The target is thioredoxin-1 from an unclassified Cellulomonas, a member of a family of small proteins that reduce disulfide bonds. The site considered here spans two helical stretches, the loops near them and an exposed strand, and it mixes hydrophobic side chains with charged ones and open backbone groups. The binder is a nanobody. All structures and binding changes described here are predictions of a computational model, not experimental observations.

The target sequence is: MTDAPAVGTVIEAGDSTFRGLVLEASGPVLVDFSAAWCAPCRLVEPLLAEIAATYRGRVRVVRVDTDAHPATAAAFGVVSIPTLYVFSSGEVIRTAIGARPKPELVALIEDVLAAR

The starting nanobody is: QVQLQESGGGLVQAGGSLTLSCAVSGLTFGLYSMGWFRQAPGKEREFVAAISASRDRTYYTDSVKGRFTISRDNAKNTVFLQMNSLKPEDTAVYYCAARRPGLRTDYRDEEGYLYWGQGTQVTVSS

Co-folded model of the target and the binder:
């Protein structure tokens, strides 16, 4: 019997849904700006699914495909991918540029939750 | 190209009212917090009001609280400033501005605003 890691929901957001899913969210939102061609982004994808499971109900996890939704990426000044932002009340309060290991992403999230 | 176009300025008697509008094009309007600033002759441009991209949270400088109301219509890509109980001290050029999304900086800080309109003159006579 093979145990798979718990998988939470990583929500896809775009130009028409970002405001509601991210800016209007009641709690912190971790947003991954990525694209299918981006090899480092693929390293981050499974980590985001694990984080979404671990922080279910406490942190919403969202992904934005920057090729499909360039207006959103441009609005937030995203110039490289992967880029991770943590939003709280519509403001970017933490950033992580490039693919980062899970412990670093978890530490970033825990800092956000502790400051609340 | 991004354009912000103010309208609705003019001459009004003290105690009167005006509504300013700012039509925005060239951006995904709903992602941007919006602000109004004003500049009286010989003075620095100053913050008047702001409205957030999310939940329409509003912020006002003290001298206009209770008299001015900022609002937005995301379907029309327009931000408004309703100005009531106008005073001669409100005489200024009023500028609409779009705030860099995601900033934590003070809404009153001009440096947080990426795009600016050309301004509309409001003159309040005594």
């Amino acid at each position: 019997m093979t145990d798979a890691p718990a998988v939470g929901t990583v929500i896809e957001a775009g130009d028409s849904t970002f405001r509601g899913l991210v800016l209007e969210a009641s709690g912190p939102v971790l947003v991954d700006f990525s694209a299918a061609w981006c090899a480092p982004c693929r390293l981050v994808e499974p980590l985001l699914a694990e984080i979404a499971a671990t922080y279910r109900g406490r942190v919403r996890v969202v992904r934005v495909d920057t090729d499909a939704h360039p207006a959103t990426a441009a609005a937030f000044g995203v110039v490289s991918i992967p880029t991770l932002y943590v939003f709280s009340s519509g403001e970017v309060i933490r950033t992580a540029i490039g693919a980062r290991p899970k412990p670093e992403l978890v530490a970033l999230i825990e800092d956000v939750l502790a400051a609340r | 190209q991004v354009q912000l176009q103010e309208s609705g300025g003019g001459l009004v008697q003290a105690g009167g009212s005006l509504t300013l509008s700012c039509a925005v094009s060239g951006l995904t309007f709903g992602l941007y917090s919006m602000g109004w600033f004003r500049q009286a002759p010989g003075k620095e441009r100053e913050f008047v009001a702001a409205i957030s991209a999310s939940r329409d949270r509003t912020y006002y400088t003290d001298s206009v609280k209770g008299r001015f109301t900022i609002s937005r219509d995301n379907a029309k890509n327009t931000v408004f400033l309703q100005m009531n109980s106008l005073k001669p001290e409100d005489t200024a050029v009023y500028y609409c501005a779009a705030r860099r999304p995601g900033l934590r900086t003070d809404y009153r800080d001009e440096e947080g605003y990426l795009y600016w309109g050309q301004g509309t003159q409001v003159t309040v006579s005594s």

Residues are numbered sequentially along each chain, not by an antibody scheme. In the starting model, the binder's CDR1 lies against the target's helical residues Phe18, Arg19, Ala75 and Phe76. CDR2 hydrogen-bonds to the target at Arg19, Leu23, Glu24 and Ala25, while CDR3 reaches from the target's Ala75 and Phe76 to the strand running from Glu91 to Arg94. Each candidate makes one change to the best design so far and is compared with it.

## Candidate 1: A53K

If A53K is introduced, the predicted verdict for binding is severe impairment. The binder's Ala53, in CDR2, forms a backbone hydrogen bond to the target's Arg19. With lysine in its place, the model cannot settle on a binding arrangement. A backbone bond requires close approach, and a long, charged side chain probably finds no room here, with a target arginine nearby to repel it. Alanine stays.

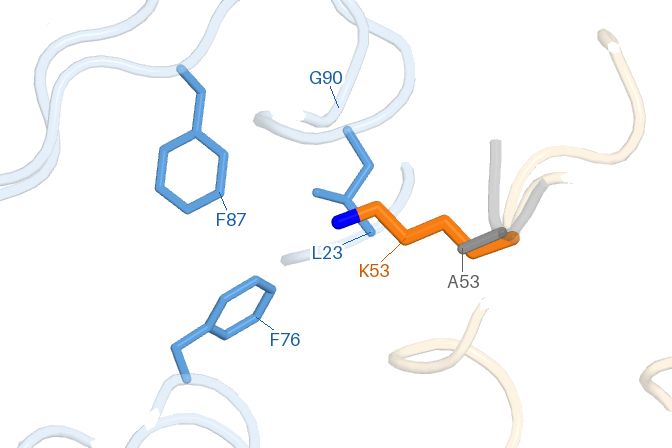
A53K is laid onto the earlier design's pose, with the old side chain in gray, the new one in orange, and the target's Leu23, Phe76, Phe87 and Gly90 in blue. Here and below, any dashes link polar atoms that lie close in one sampled model; the discussion ignores those that don't recur across predictions.

## Candidate 2: L31E

After L31E, the computed affinity for the target is much lower. Leu31, in the binder's CDR1, rests against the target's Phe18, Arg19 and Phe76, and the glutamate variant cannot be placed reliably. Although glutamate could in principle pair with the arginine, this patch is largely aromatic. The likely cost is that of losing a hydrophobic contact and pulling a carboxylate out of water. Leucine is kept.

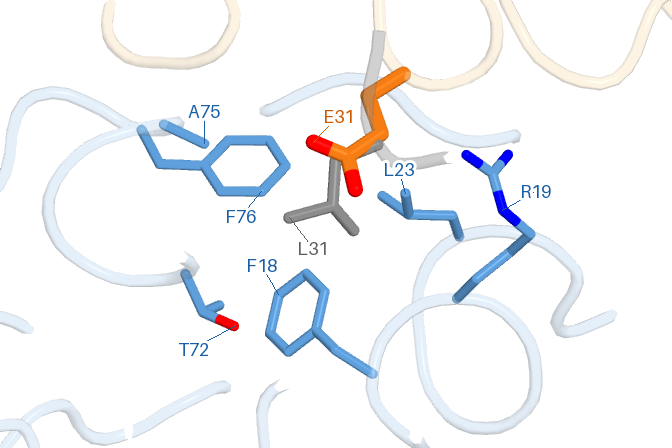
L31E is shown with the target's Phe18, Arg19, Leu23, Thr72, Ala75 and Phe76.

## Candidate 3: G30L

G30L is likely a setback for predicted binding. The binder's Gly30, also in CDR1, only grazes the target's Arg19 and Leu23. Leucine might seem a way to fill out that contact, but it leaves the position of the binder uncertain. A side chain here may crowd the target or disturb a loop shape that glycine permits. The change is dropped.

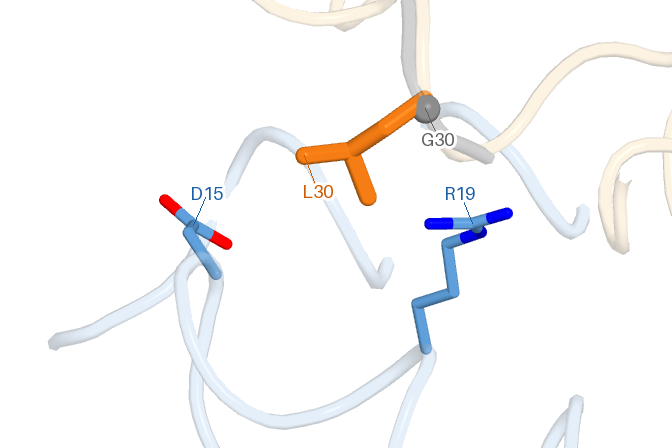
G30L is shown beside the target's Asp15 and Arg19.

## Candidate 4: Y32F

With Y32F, the binder is expected to hold the target more loosely. Tyr32 of CDR1 lies against the target's Ala75, whereas the phenylalanine variant has no well-defined placement. Since the change removes only the hydroxyl, that group seems to matter, perhaps by helping to organize the binder's loops. The contacts do not reveal its role. Tyrosine remains.

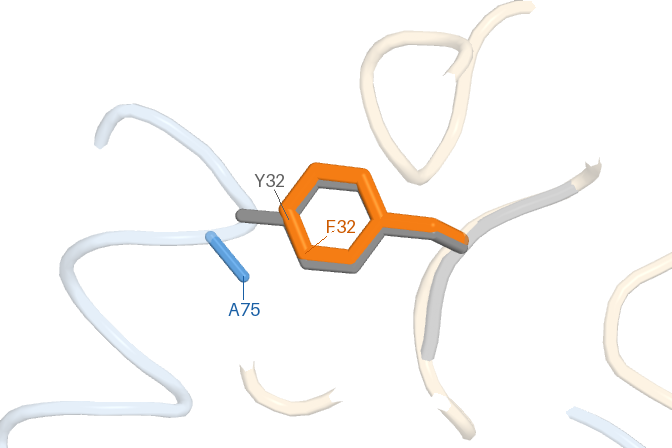
Y32F is laid onto the earlier design's pose next to the target's Ala75.

## Candidate 5: G30Q

Following G30Q, the modelled complex is less stable. The binder again gives up the glycine that brushes the target's Arg19 and Leu23, and again no dependable arrangement emerges. Polar glutamine and hydrophobic leucine both lose to glycine, which suggests that space or backbone geometry matters more here than polarity. Gly30 is retained.

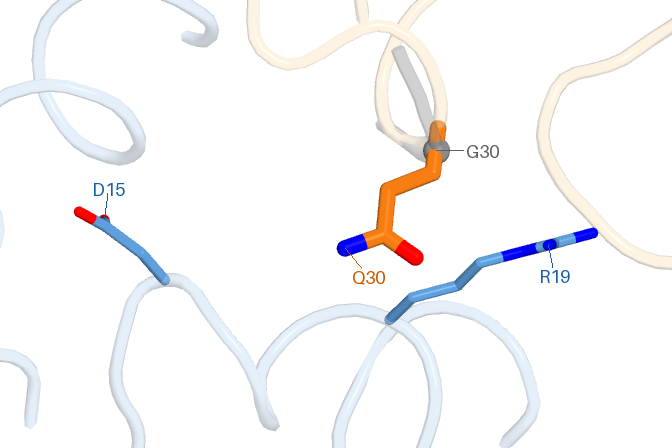
G30Q is shown near the target's Asp15 and Arg19.

## Candidate 6: Y107H

If Y107H is introduced, the prediction is essentially no change in binding. Neither tyrosine nor histidine at this CDR3 position keeps a steady contact with the target. Both offer a flat ring with a polar group, so histidine may serve whatever purpose tyrosine has within the binder. With nothing gained, the starting nanobody remains the best design so far.

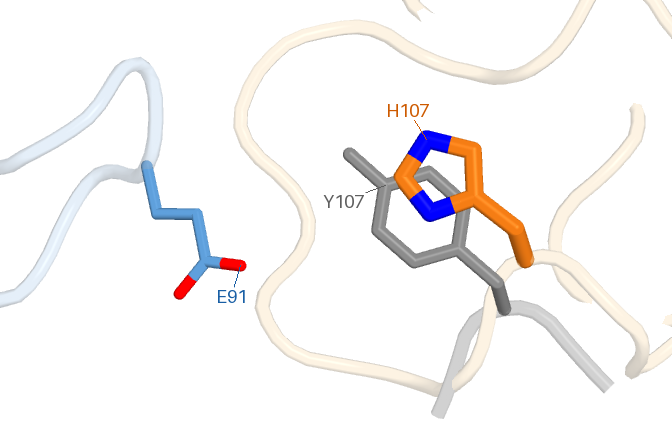
Y107H is shown with the target's Glu91.

## Candidate 7: L103Y

After L103Y, the predicted affinity is lower. The binder's Leu103 makes only glancing contact with the target's Glu91, and with tyrosine the model loses confidence in the complex. The position directly follows the binder's Gly102, which forms a backbone-to-backbone hydrogen bond with the target's Val92. A larger, stiffer side chain may upset this closely fitted part of CDR3. Leucine stays.

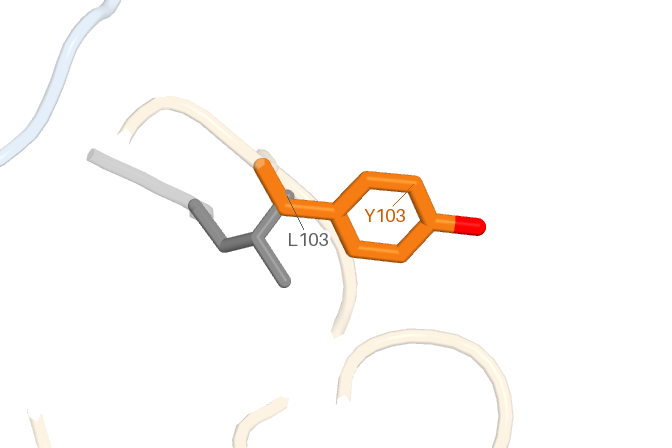
L103Y is shown with no target residue close enough to be drawn.

## Candidate 8: T105G

T105G is likely a large improvement, according to the model. Thr105 in the binder's CDR3 has no persistent contact with the target, and glycine adds only a faint one with the target's Glu91, too little to explain the gain. Threonine branches close to the backbone and restricts it, whereas glycine allows turns that other residues resist. The loop may therefore settle more easily along the target's strand. This candidate becomes the best design so far.

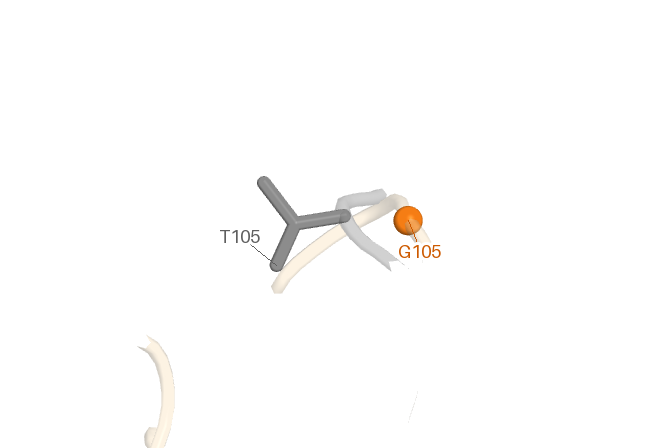
T105G is shown without target residues, as none lies near enough.

## Candidate 9: L114Q

With L114Q, the binder is predicted to hold the target more tightly. Position 114, near the end of CDR3, makes no lasting contact with the target as either leucine or glutamine, so the contacts leave the result unexplained. A polar amide may suit the local surface of the binder better, or shift how the loop sits. The change is carried forward with T105G.

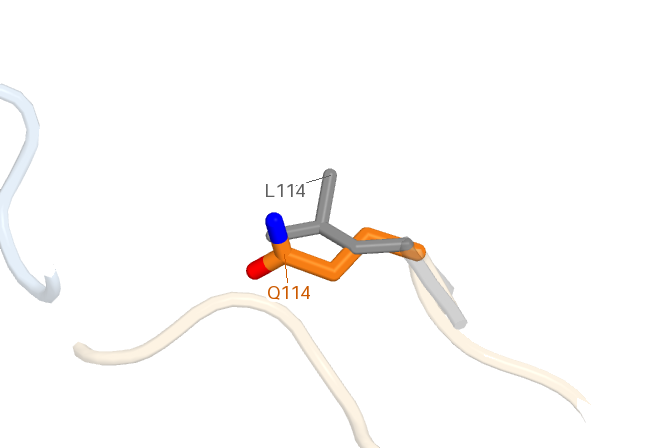
L114Q is shown with no target residue within drawing range.

## Candidate 10: S54G

Following S54G, the computed complex is more stable. Ser54 of CDR2 presses against the target's Leu23 and Glu24, which glycine touches only lightly. The neighboring binder residue Arg55 now packs against the target's Glu24, while the binder's Leu31 loses its packing with the target's Arg19. Removing the serine side chain appears to let the binder reseat itself, bringing a positive side chain against an acidic one. The best design so far now carries S54G, T105G and L114Q.

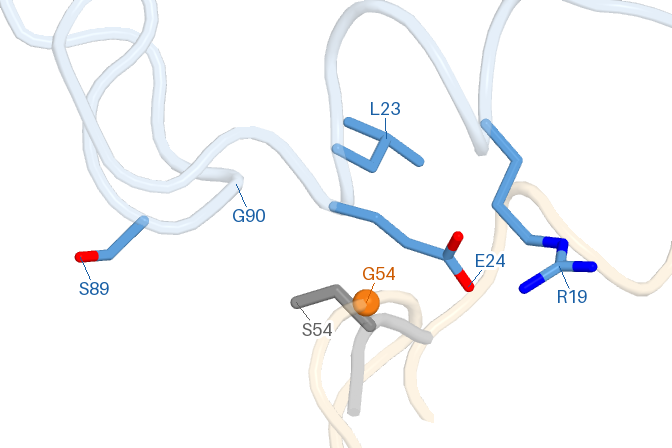
S54G is shown with the target's Arg19, Leu23, Glu24, Ser89 and Gly90.

## Candidate 11: D109P

If D109P is introduced, the computed verdict is little or no change in binding. This CDR3 position has no steady contact with the target before or after. Proline removes a negative charge and constrains the backbone, so the even result suggests that this stretch tolerates both effects. The change is not adopted.

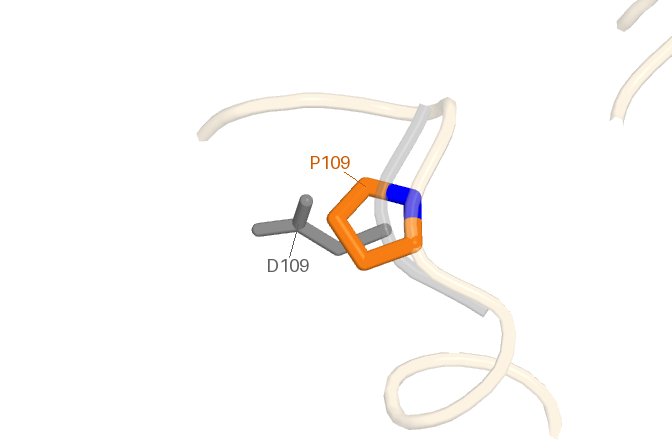
D109P is shown with no target residue near enough to appear.

## Candidate 12: Y107I

After Y107I, the modelled affinity is far lower. Isoleucine, like tyrosine, stays out of regular contact with the target. Elsewhere, however, the binder's Arg57 in CDR2 loses the hydrogen bond that it makes to the backbone of the target's Ser89 in the best design so far. Histidine is tolerated at position 107 in the starting design, so a flat, partly polar ring may support the binding loops in a way that a branched aliphatic group cannot. Tyr107 is kept.

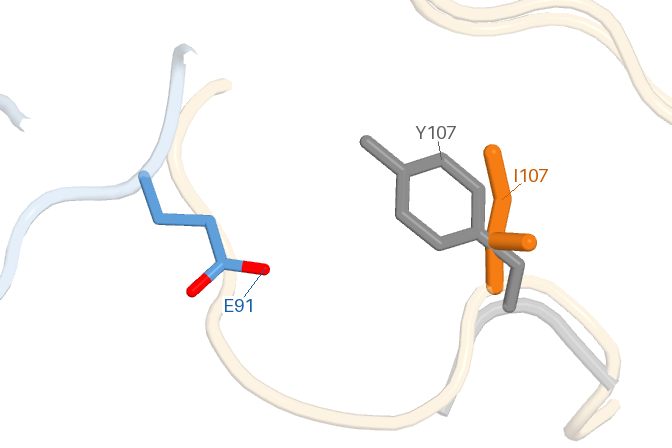
Y107I is shown alongside the target's Glu91.

## Candidate 13: R104Y

R104Y is likely a setback for computed affinity. The binder's Arg104, in CDR3, lies across the target's Glu91 and Ile93, close to the like charge of the target's Arg94. Tyrosine keeps the packing and removes the charge, yet that apparent relief does not pay. Arginine's flexible stem and its attraction to Glu91 probably outweigh any repulsion from Arg94. Arginine stays.

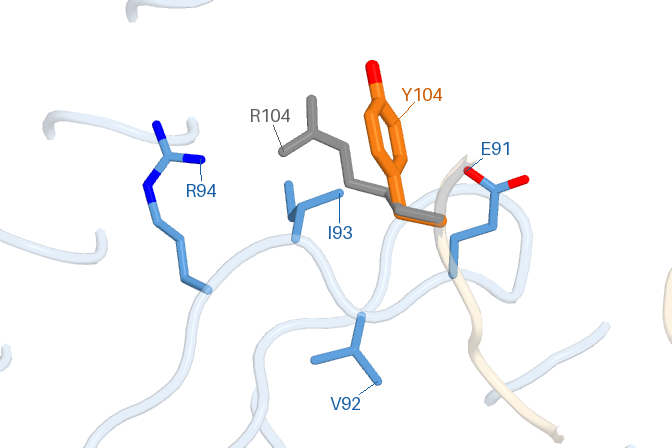
R104Y is shown against the target's Glu91, Val92, Ile93 and Arg94.

## Candidate 14: Y32E

With Y32E, the binder is expected to bind much more loosely. Glutamate does not maintain the contact that the binder's Tyr32 makes with the target's Ala75, and the losses spread. The binder's Leu31 comes away from the target's Phe18, its Arg55 stops packing against the target's Glu24, and its Arg57 loses the bond to the target's Ser89. Taken with the phenylalanine result, this suggests that both ring and hydroxyl help to seat the binder. The change is discarded.

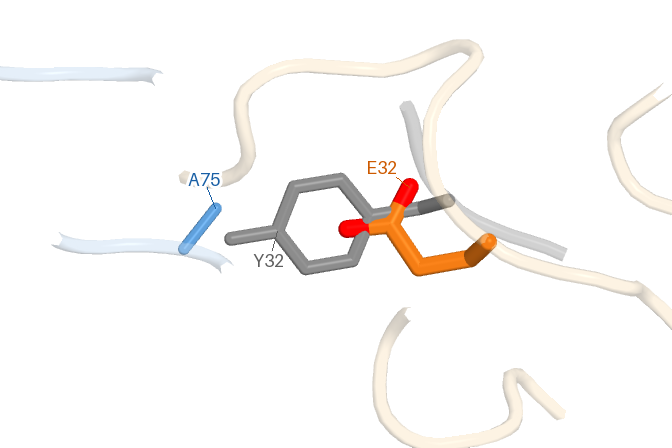
Y32E is shown next to the target's Ala75.

## Candidate 15: P101A

Following P101A, the complex is predicted to be less stable. Pro101 in the binder's CDR3 sits against the target's Ala75 and Phe76, and alanine reaches the same residues. The difference may lie in the proline ring, which offers more nonpolar surface and stiffens the backbone just before the binder's Gly102 meets the target's strand. Proline is retained.

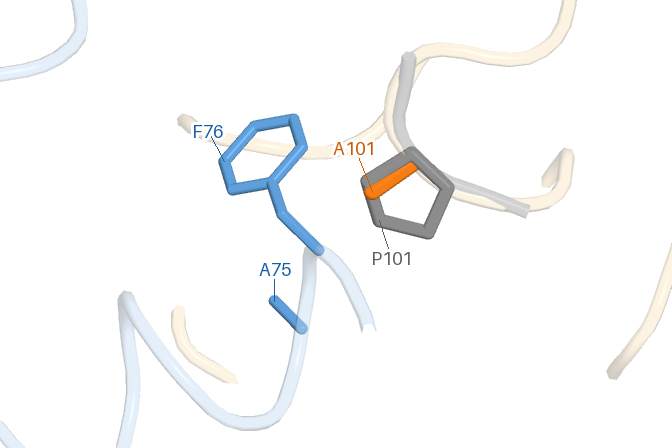
P101A is shown with the target's Ala75 and Phe76.

## Candidate 16: R104W

If R104W is introduced, the modelled outcome is a large impairment of binding. Tryptophan still contacts the target's Glu91 but loses arginine's packing against the target's Ile93. Like tyrosine, it gives up the positive charge, and its broader, rigid ring system seems to fit the strand even less well. Arg104 remains in the binder.

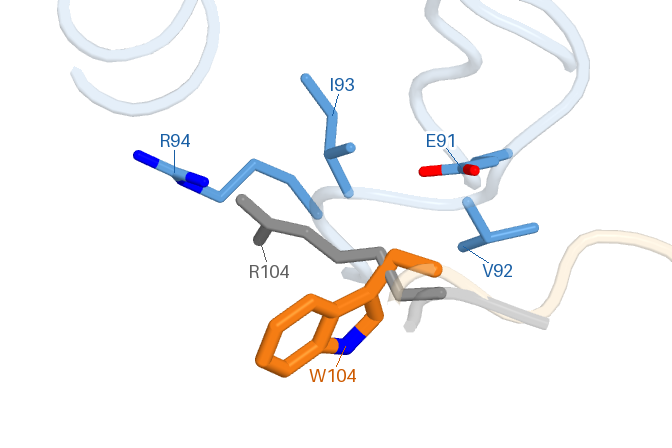
R104W is shown beside the target's Glu91, Val92, Ile93 and Arg94.

## Candidate 17: G105D

After G105D, the expected affinity is lower. The light touch between the binder's Gly105 and the target's Glu91 disappears. Aspartate brings a negative charge toward that glutamate, but neutral threonine also trails glycine here, so the loss of backbone freedom or space is the more general explanation. Glycine stays.

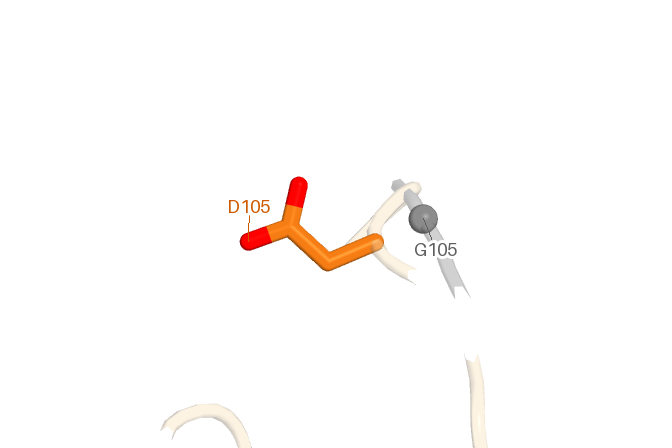
G105D is shown with no target residue close enough to include.

## Candidate 18: G105Y

G105Y is likely a major setback for predicted binding. Where the binder's glycine skims the target's Glu91, tyrosine leaves the model unable to place the binder with confidence. Threonine, aspartate and tyrosine differ widely in chemistry and all fall short of glycine, which suggests that this part of CDR3 works best without a side chain. The change is not kept.

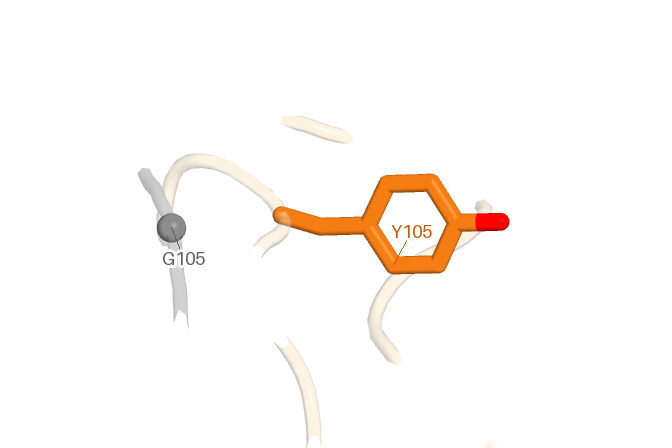
G105Y is laid onto the earlier design's pose, with no target residue near enough to be drawn.

## The final design

The best design overall is candidate 10, which combines S54G, T105G and L114Q. It is predicted to bind far better than the starting nanobody, and its interface is modelled with confidence.

Its sequence is: QVQLQESGGGLVQAGGSLTLSCAVSGLTFGLYSMGWFRQAPGKEREFVAAISAGRDRTYYTDSVKGRFTISRDNAKNTVFLQMNSLKPEDTAVYYCAARRPGLRGDYRDEEGYQYWGQGTQVTVSS

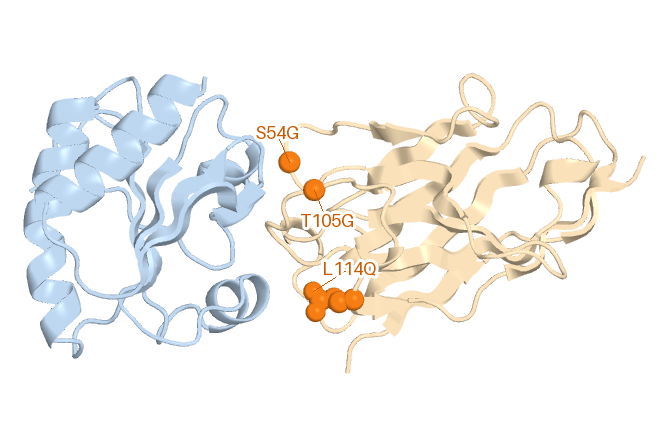
The final complex is shown with the target in pale blue, the binder in pale orange, and the side chains that differ from the start as orange spheres.

## What this target asks of a binder

On the helical part of the site, the predictions favor close, largely nonpolar packing. The binder's Leu31 covers the target's Phe18, Thr72 and Phe76, its Tyr32 meets the target's Ala75, and its Pro101 lies against both Ala75 and Phe76. Glutamate at binder position 31 or 32 is strongly disfavored, and even the modest trims of Tyr32 to phenylalanine and Pro101 to alanine carry a predicted cost.

Along the target's loops and strand, the modelled interface relies on backbone hydrogen bonds and long, positive side chains. The binder's Arg55 and Arg57 bond to the backbone of the target's Glu24 and Ser89, respectively, and its Gly102 pairs with the target's Val92, although none of these three binder positions is varied here. At binder position 104, over the target's Glu91 and Ile93, the predictions prefer arginine to an aromatic ring, despite the target's nearby Arg94.

Around these contacts, the predictions favor small residues in the binder: glycine at 30, 54 and 105, and alanine rather than lysine at 53. Away from steady contact, they favor glutamine over leucine at 114 and a polar ring over isoleucine at 107, while 109 accepts aspartate or proline. Above all, they argue against adding bulk at binder positions that only skim the target, such as 30, 103 and 105, where every larger side chain tried is predicted to weaken binding.